User: The target is 4-hydroxybenzoyl-CoA thioesterase/acyl-CoA thioester hydrolase from Gammaproteobacteria.

Target sequence: MSEPFSIPIRVYIEDTDAGGIVYYVNYLKYMERARTELVRALGYDKPAMPQQGLLLVVHSAEVQYRRSAILDDQLRASASIGKLGRAAITFEQKIWRGDEIICEGVVKVACVDDASRKPCALPETIYQALKAASQ

Starting minibinder: GPPYLDNGIVTLRNDGNTITILMDASPEFYDEQVHFLQSFVDYVESLDVENLVVNVEVDTSNLSEEQRRVIEELAERIRRAAER

Predicted starting complex, target first:
């Protein structure tokens, strides 16, 4: 059984609060990097930039914090496609420290038109690449 | 499966305009749960979001009275930070 796509993350001092632990918003940023790199691995050179006037934005997320990560931890942030719609992608994501799950979440991302800020369908080429990766 | 510390569930909607924190507080994980809530006080205070909605629900029934007061004070600080 193949492992889900993932990227390495090093916790830097800018990521931590006064108690020496990662601010919880930064787990979401780690997850965002993993989604960006998954899309890049699928062949899209600049996935964080608007393409054809489109944006990919987080519609909703549900995240469970399980353990603290601290300065200089070496983590891995994973992303897999749980549900693919014509205008939205639901990602299933985990953050690991070794064999331990630090954080996990379900993140729904929507496609919106950059100019109108209204929902729109995923471009066909992106949709087909995501569909192939979700199988 | 193995027991996991559940320090909270964060729900983000509509570009992060709504934050929901649900926590079952426990004496075993008290220190980590205090850290969790303190981090969210700092986070919410740093936001520049119009019409921010923050919902905080913490079940403190398993805590001592002293621990409950600390946790409940942190939850209230998070709510006040959103009402600025």
């Amino acid at each position: 059984m193949s492992e889900p796509f993932s990227i390495p993350i090093r916790v830097y001092i800018e990521d931590t609060d006064a108690g020496g632990i990662v601010y919880y918003v930064n787990y979401l940023k780690y997850m965002e990097r993993a989604r960006t790199e998954l899309v890049r691995a699928l062949g899209y050179d600049k996935p964080a930039m608007p393409q054809q006037g489109l944006l990919l934005v987080v519609h909703s997320a549900e995240v469970q914090y399980r353990r603290s990560a601290i300065l200089d931890d070496q983590l891995r942030a994973s992303a897999s496609i749980g549900k693919l719609g014509r205008a939205a992608i639901t990602f299933e994501q985990k953050i690991w420290r070794g064999d331990e799950i630090i954080c996990e979440g379900v993140v729904k991302v929507a496609c919106v038109d950059d100019a109108s800020r209204k929902p729109c369908a995923l471009p066909e080429t992106i949709y087909q690449a995501l569909k192939a990766a979700s199988q | 499966g193995p027991p996991y510390l559940d320090n909270g569930i964060v729900t983000l909607r509509n570009d992060g305009n709504t934050i929901t924190i649900l926590m079952d507080a426990s004496p075993e994980f008290y220190d980590e749960q205090v850290h969790f809530l303190q981090s969210f006080v700092d986070y919410v205070e740093s936001l520049d979001v119009e019409n921010l909605v923050v919902n905080v629900e913490v079940d403190t029934s398993n805590l001592s009275e002293e621990q409950r007061r600390v946790i409940e004070e942190l939850a209230e600080r998070i709510r006040r930070a959103a009402e600025r």

Model: All structures and binding outcomes here come from computation, not measurement.

User: What do Y4E, V10K and R13T do in the binder?

Model: Tyr4 grazes target Arg66, Val10 grazes target Val63, and Arg13 has no lasting contact. Predicted binding is about unchanged, so the start remains the incumbent. Lys10 forms a salt bridge with target Glu62, Thr13 makes a backbone hydrogen bond with target Ala61, and Glu4 finds no partner. The added contacts bring no evident net benefit.

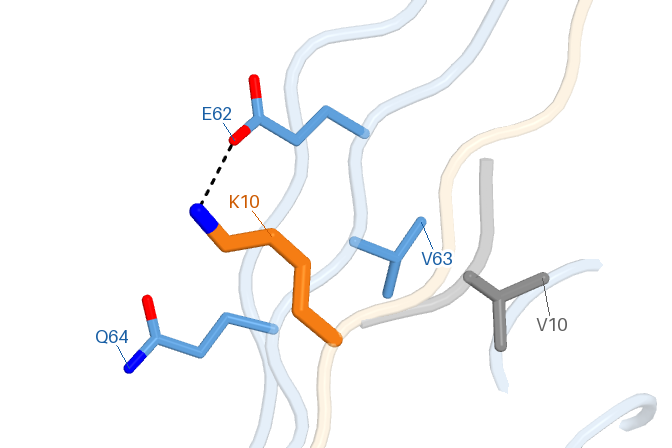
V10K beside target Glu62, Val63 and Gln64, with the old binder overlaid on the new pose (old side chain gray, new orange, target blue). These views use one predicted model apiece and draw its polar contacts as dashes; a bond that most other predictions lack is treated as absent in the text.

User: What about F40V?

Model: Phe40 rests against target Tyr24. The calculation strongly disfavors the replacement and yields no reliable pose. Valine is short and a poor helix former, so it may cost both packing and helix stability.

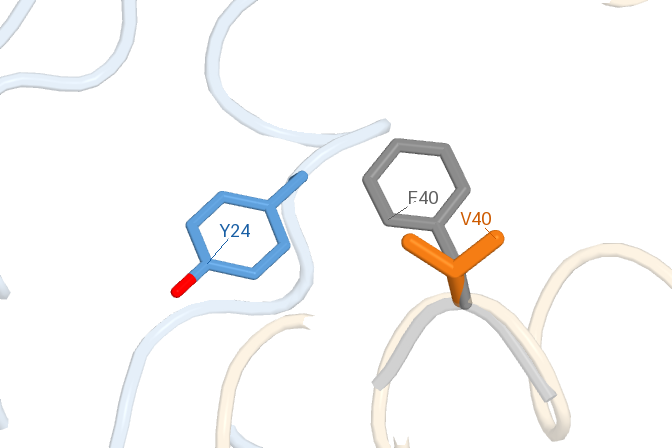
F40V near target Tyr24, overlaid on the earlier pose.

User: And I9N?

Model: Ile9, in the binder's first strand, has no consistent target contact. Predicted binding is greatly reduced, with no dependable pose. Contacts do not explain this; perhaps the strand needs a hydrophobic residue here.

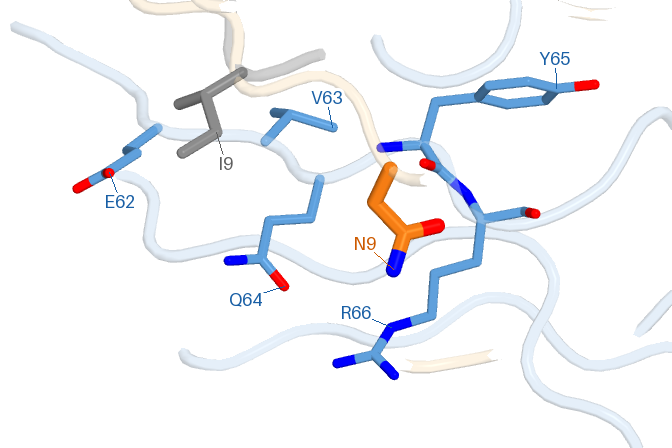
I9N overlaid on the earlier pose, beside target Glu62 through Arg66.

User: How does N7L fare?

Model: Asn7, in a loop, only brushes target Arg66. The replacement is computed to be highly favorable, and this design becomes the incumbent. Leu7 nestles against target Tyr24, Tyr65, Arg66 and Arg67, bonding backbone to backbone with Tyr65. The rings and arginine stems probably offer a nonpolar surface that suits leucine.

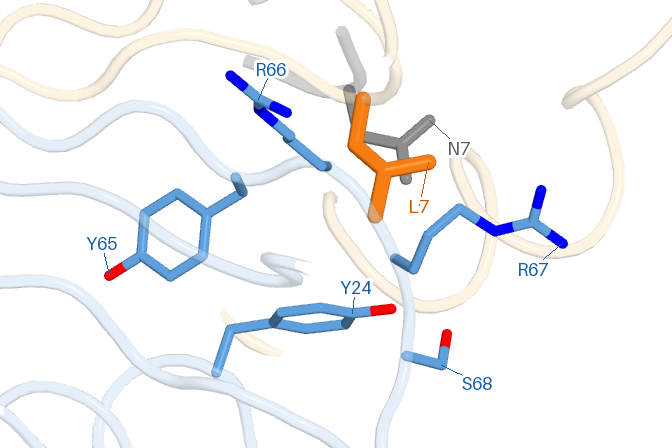
N7L among target Tyr24, Tyr65, Arg66 and Arg67.

User: What happens with L7N, N14I and F40M?

Model: Leu7 fills that patch, Asn14 hydrogen-bonds to the backbone of target Val58 and His59, and Phe40 touches target Tyr24, Val25 and Tyr65. Predicted binding is essentially unchanged, and the incumbent stays. The pose shifts: Asn7 and Met40 disengage, while Ile14 pairs with the backbone of target Ala61. Binder Ile9 moves onto target Tyr24 and Tyr65, possibly compensating for the lost leucine.

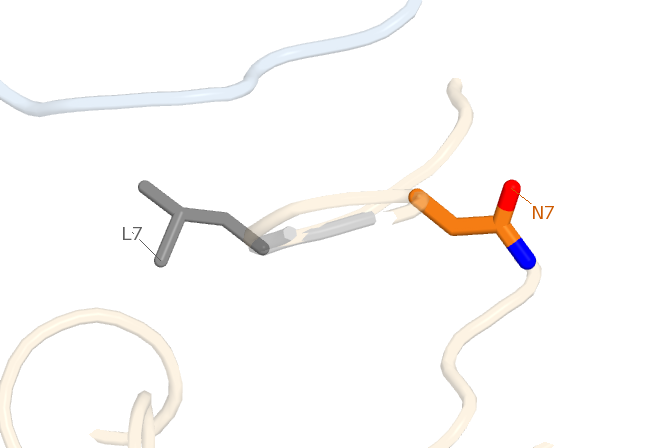
L7N with the old binder overlaid on the new pose and no target residue nearby.

User: What does D24K do?

Model: Asp24, in the binder's second strand, has no regular target partner. The replacement is expected to reduce affinity. Lys24 has no partner either, while binder Asp6 gains a salt bridge to target Arg66 and binder Asn14 loses its hydrogen bonds. The effect seems indirect.

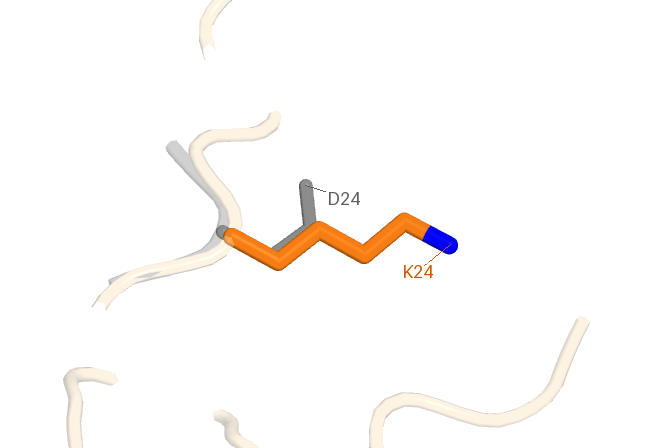
D24K, with no target residue close enough to draw.

User: How about V10G, N14I and F40M?

Model: Val10 bonds to the backbone of target Val63 and leans on Tyr65; binder Asn14 and Phe40 touch the target around His59 and Tyr24, respectively. Predicted binding is improved, and all three replacements carry forward. In a shifted pose, Gly10 and Ile14 pair with the backbone of target Tyr65 and Ala61, and Met40 skims target Tyr24. Binder Ile9 takes over the aromatic patch from Leu7. The new strand alignment may fit better, though no single replacement can be credited.

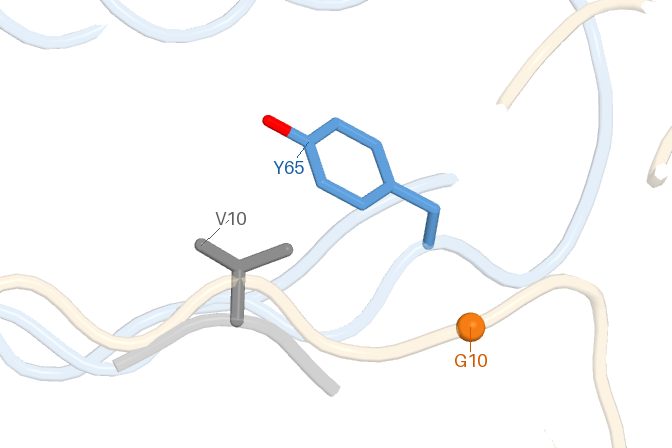
V10G beside target Tyr65, with the old binder overlaid on the new pose.

User: What follows from G10Y, R13K and F36L?

Model: Gly10 pairs with target Tyr65, Arg13 forms a salt bridge with target Glu62, and Phe36 lies against target Tyr24 and Tyr65. The combination is predicted to destabilize the complex greatly. Tyr10 adds packing against target Tyr65, but Lys13 touches Glu62 without the bridge, Leu36 hardly reaches Tyr24, and binder Ile9 loses that ring. These losses plausibly outweigh the gain.

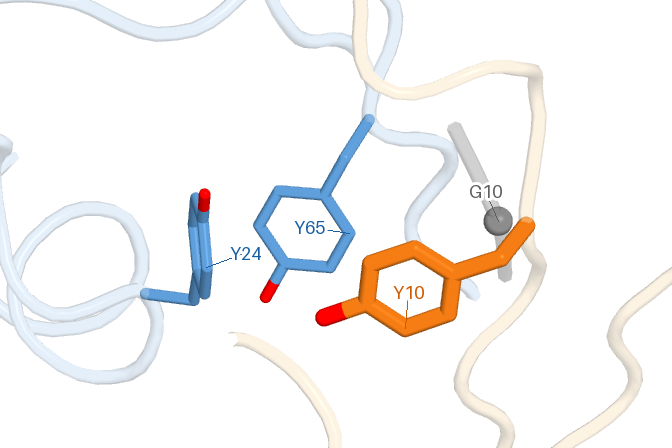
G10Y with target Tyr24 and Tyr65.

User: And T11L with E32L?

Model: Thr11 contacts target Glu62, and Glu32, in the binder's first helix, hydrogen-bonds to the backbone and side chain of target Ser68. This design is heavily disfavored by the calculation. Leu11 loses contact, and Leu32 only grazes target Tyr24. A leucine side chain cannot hydrogen-bond, which probably contributes.

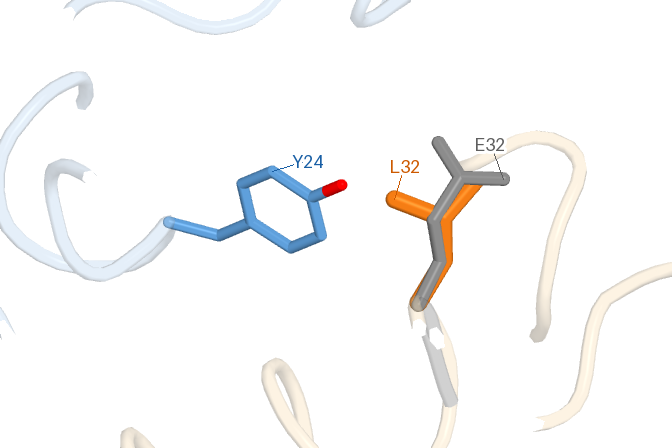
E32L near target Tyr24, with the old binder overlaid on the new pose.

User: What about G8S, I9P and L12F?

Model: Gly8 brushes target Tyr65 and Arg66. Ile9 sits against target Tyr24, Tyr65, Arg66 and Arg67, with a backbone bond to Tyr65, and Leu12 pairs with target Val63. Predicted binding is sharply reduced. Ser8 bonds to target Tyr65 and Phe12 keeps its pairing, but Pro9 loses the backbone bond and the Arg67 contact. Proline lacks an amide hydrogen, so it may interrupt strand pairing.

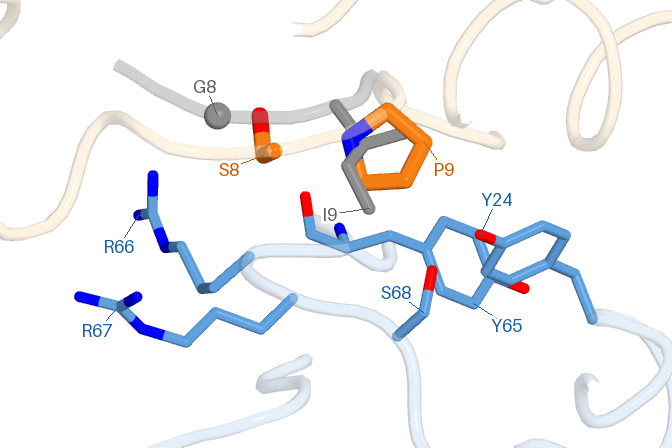
I9P and G8S beside target Tyr24 and Tyr65 through Ser68.

User: Suppose the replacements are I9L and L12F?

Model: Ile9 occupies the aromatic patch, and Leu12 has its backbone bond to target Val63. The pair is computed to be unfavorable. Both positions keep their contacts, and Phe12 adds target Leu28, yet binder Glu32 and His35 lose packing against target Ser68 and Asp17. The altered shapes may nudge the helix.

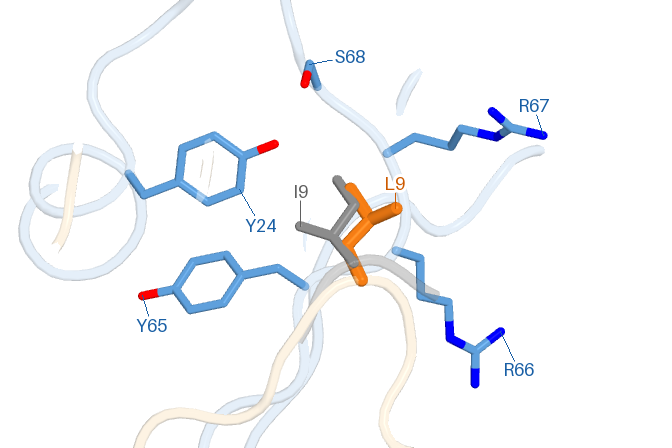
I9L among target Tyr24 and Tyr65 through Ser68.

User: What comes of I9P with T11S?

Model: Ile9 sits in the patch and bonds to the backbone of target Tyr65, while Thr11 touches target Glu62. This design is predicted to destabilize the complex severely. Pro9 again gives up the backbone bond and the contact with target Arg67, Ser11 moves to target Gln64, and binder Glu32 loses packing against target Ser68. Broken strand pairing is a likely contributor, though neither proline design tests I9P alone.

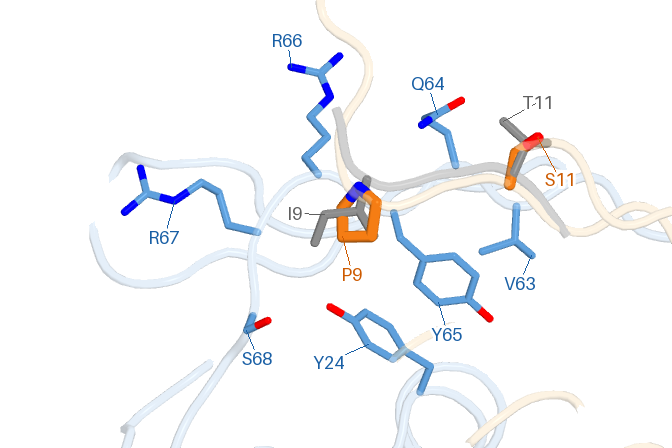
I9P and T11S beside target Tyr24 and Val63 through Ser68.

User: What does L12W do alone?

Model: Leu12 meets target Val63 only through its backbone. The replacement is expected to reduce affinity substantially. Trp12 keeps that bond and adds contacts with target Leu28, Val63 and Tyr65, so contacts alone do not explain the result. A bulky ring may crowd this site, consistent with both Phe12 designs.

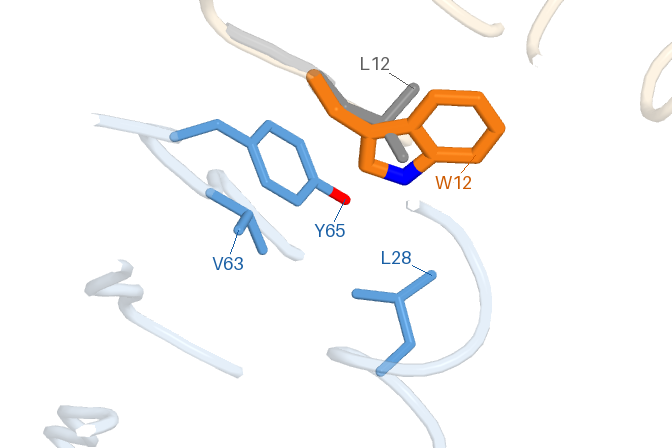
L12W against target Leu28, Val63 and Tyr65.

User: How do I9M, R13K and I14N fare?

Model: Ile9 fills the patch, Arg13 bridges to target Glu62, and Ile14 pairs with target Ala61. The calculation strongly disfavors the three replacements together. Met9 misses target Arg67, and Lys13 again lacks the salt bridge. Asn14 keeps its bond, but binder Gly16 loses one to target His59. Several losses along the strand may add up.

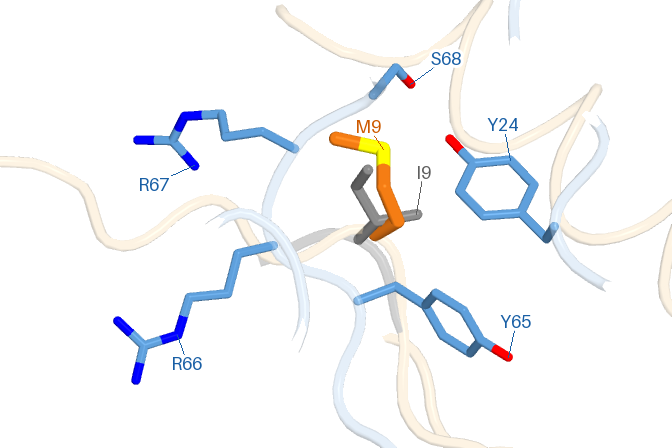
I9M beside target Tyr24 and Tyr65 through Ser68.

User: And L7N with D24K?

Model: Neither Leu7 nor Asp24 holds a target contact in the incumbent. Together the replacements are predicted to stabilize the complex, making this design the incumbent. The Asn7 backbone hydrogen-bonds to target Arg67, and binder Arg13 adds packing against target Glu62, while Lys24 stays unengaged. With Ile9 in the patch, Leu7 is probably dispensable, but the two effects cannot be separated.

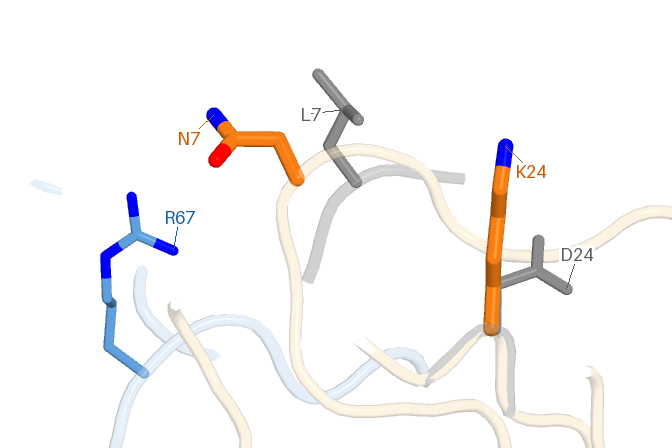
L7N and D24K, with target Arg67.

User: What happens with L5S, T11S and F29K?

Model: Leu5 lies against target Gln64 and Arg66, Thr11 against target Glu62, and Phe29 against target Arg67. Predicted binding is reduced. Ser5 merely skims Gln64, Ser11 switches to it, and Lys29 puts a positive charge near Arg67. Lost packing and repulsion are both plausible causes.

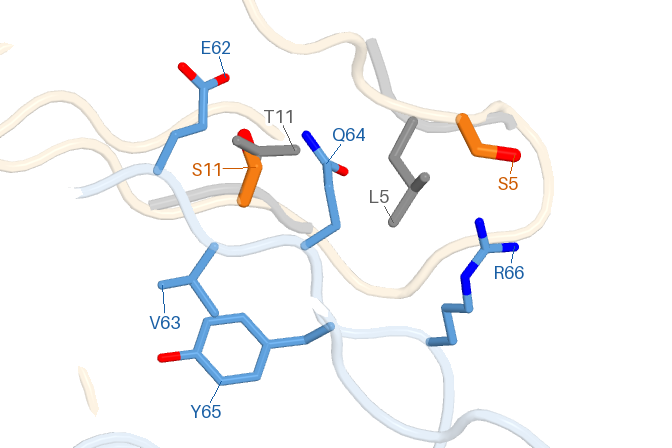
T11S and L5S along target Glu62 through Arg66.

User: What about G8F and G10I?

Model: Gly8 lightly touches target Tyr65 through Arg67, and Gly10 pairs with Tyr65. This design is computed to be very unfavorable. Phe8 rests on target Arg66 and Ile10 keeps the backbone bond, but binder Ile9 loses target Tyr24 and Arg67. Larger neighbors may lever it out of place.

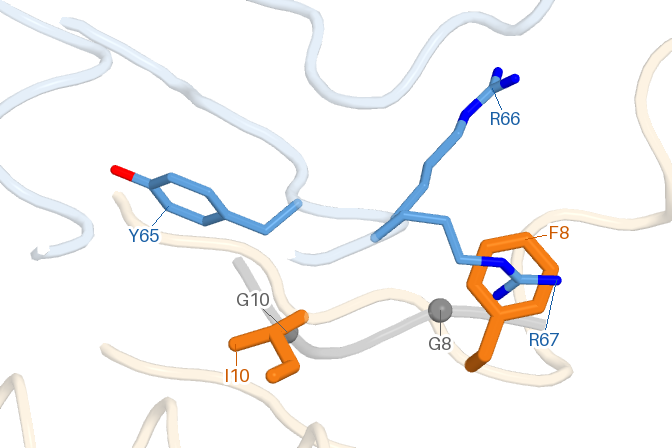
G8F and G10I beside target Tyr65, Arg66 and Arg67.

User: Which design ranks highest, and what does this target want?

Model: The calculation favors the design carrying V10G, N14I, D24K and F40M, by a wide margin over the start: GPPYLDNGIGTLRIDGNTITILMKASPEFYDEQVHFLQSMVDYVESLDVENLVVNVEVDTSNLSEEQRRVIEELAERIRRAAER

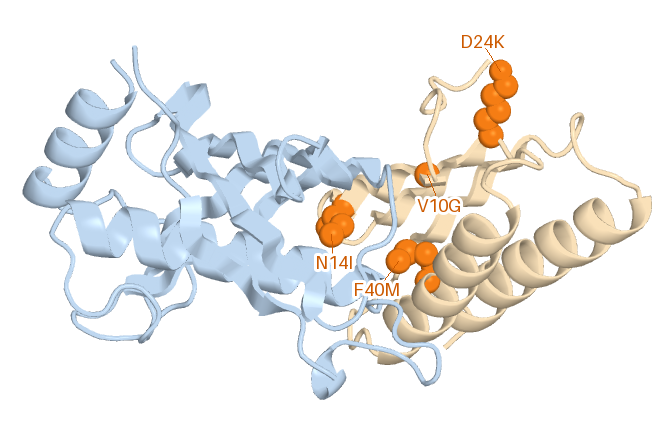
The final complex, with the target pale blue, the binder pale orange and side chains that differ from the start as orange spheres.

The predictions favor a binder strand, Ile9 through Ile14 and continuing to Gly16, paired with the backbone of target Tyr65, Val63, Ala61 and His59. They favor a branched hydrophobic residue against target Tyr24 and Tyr65, here Ile9 flanked by glycines. Binder Phe36 and Tyr43 add aromatic packing on target Tyr24 and Val25, while binder Leu5 and Phe29 cover target Arg66 and Arg67. The preferred polar links join binder Arg13, Glu32 and His35 to target Glu62, Ser68 and Asp17, respectively.

Single replacements argue against tryptophan at binder position 12 and, in the starting design, asparagine at 9 or valine at 40. With less certainty, since they come in combinations, the predictions also disfavor proline at 9, bulk at 8 and 10, lysine at 13 or 29, and leucine at 32 or 36.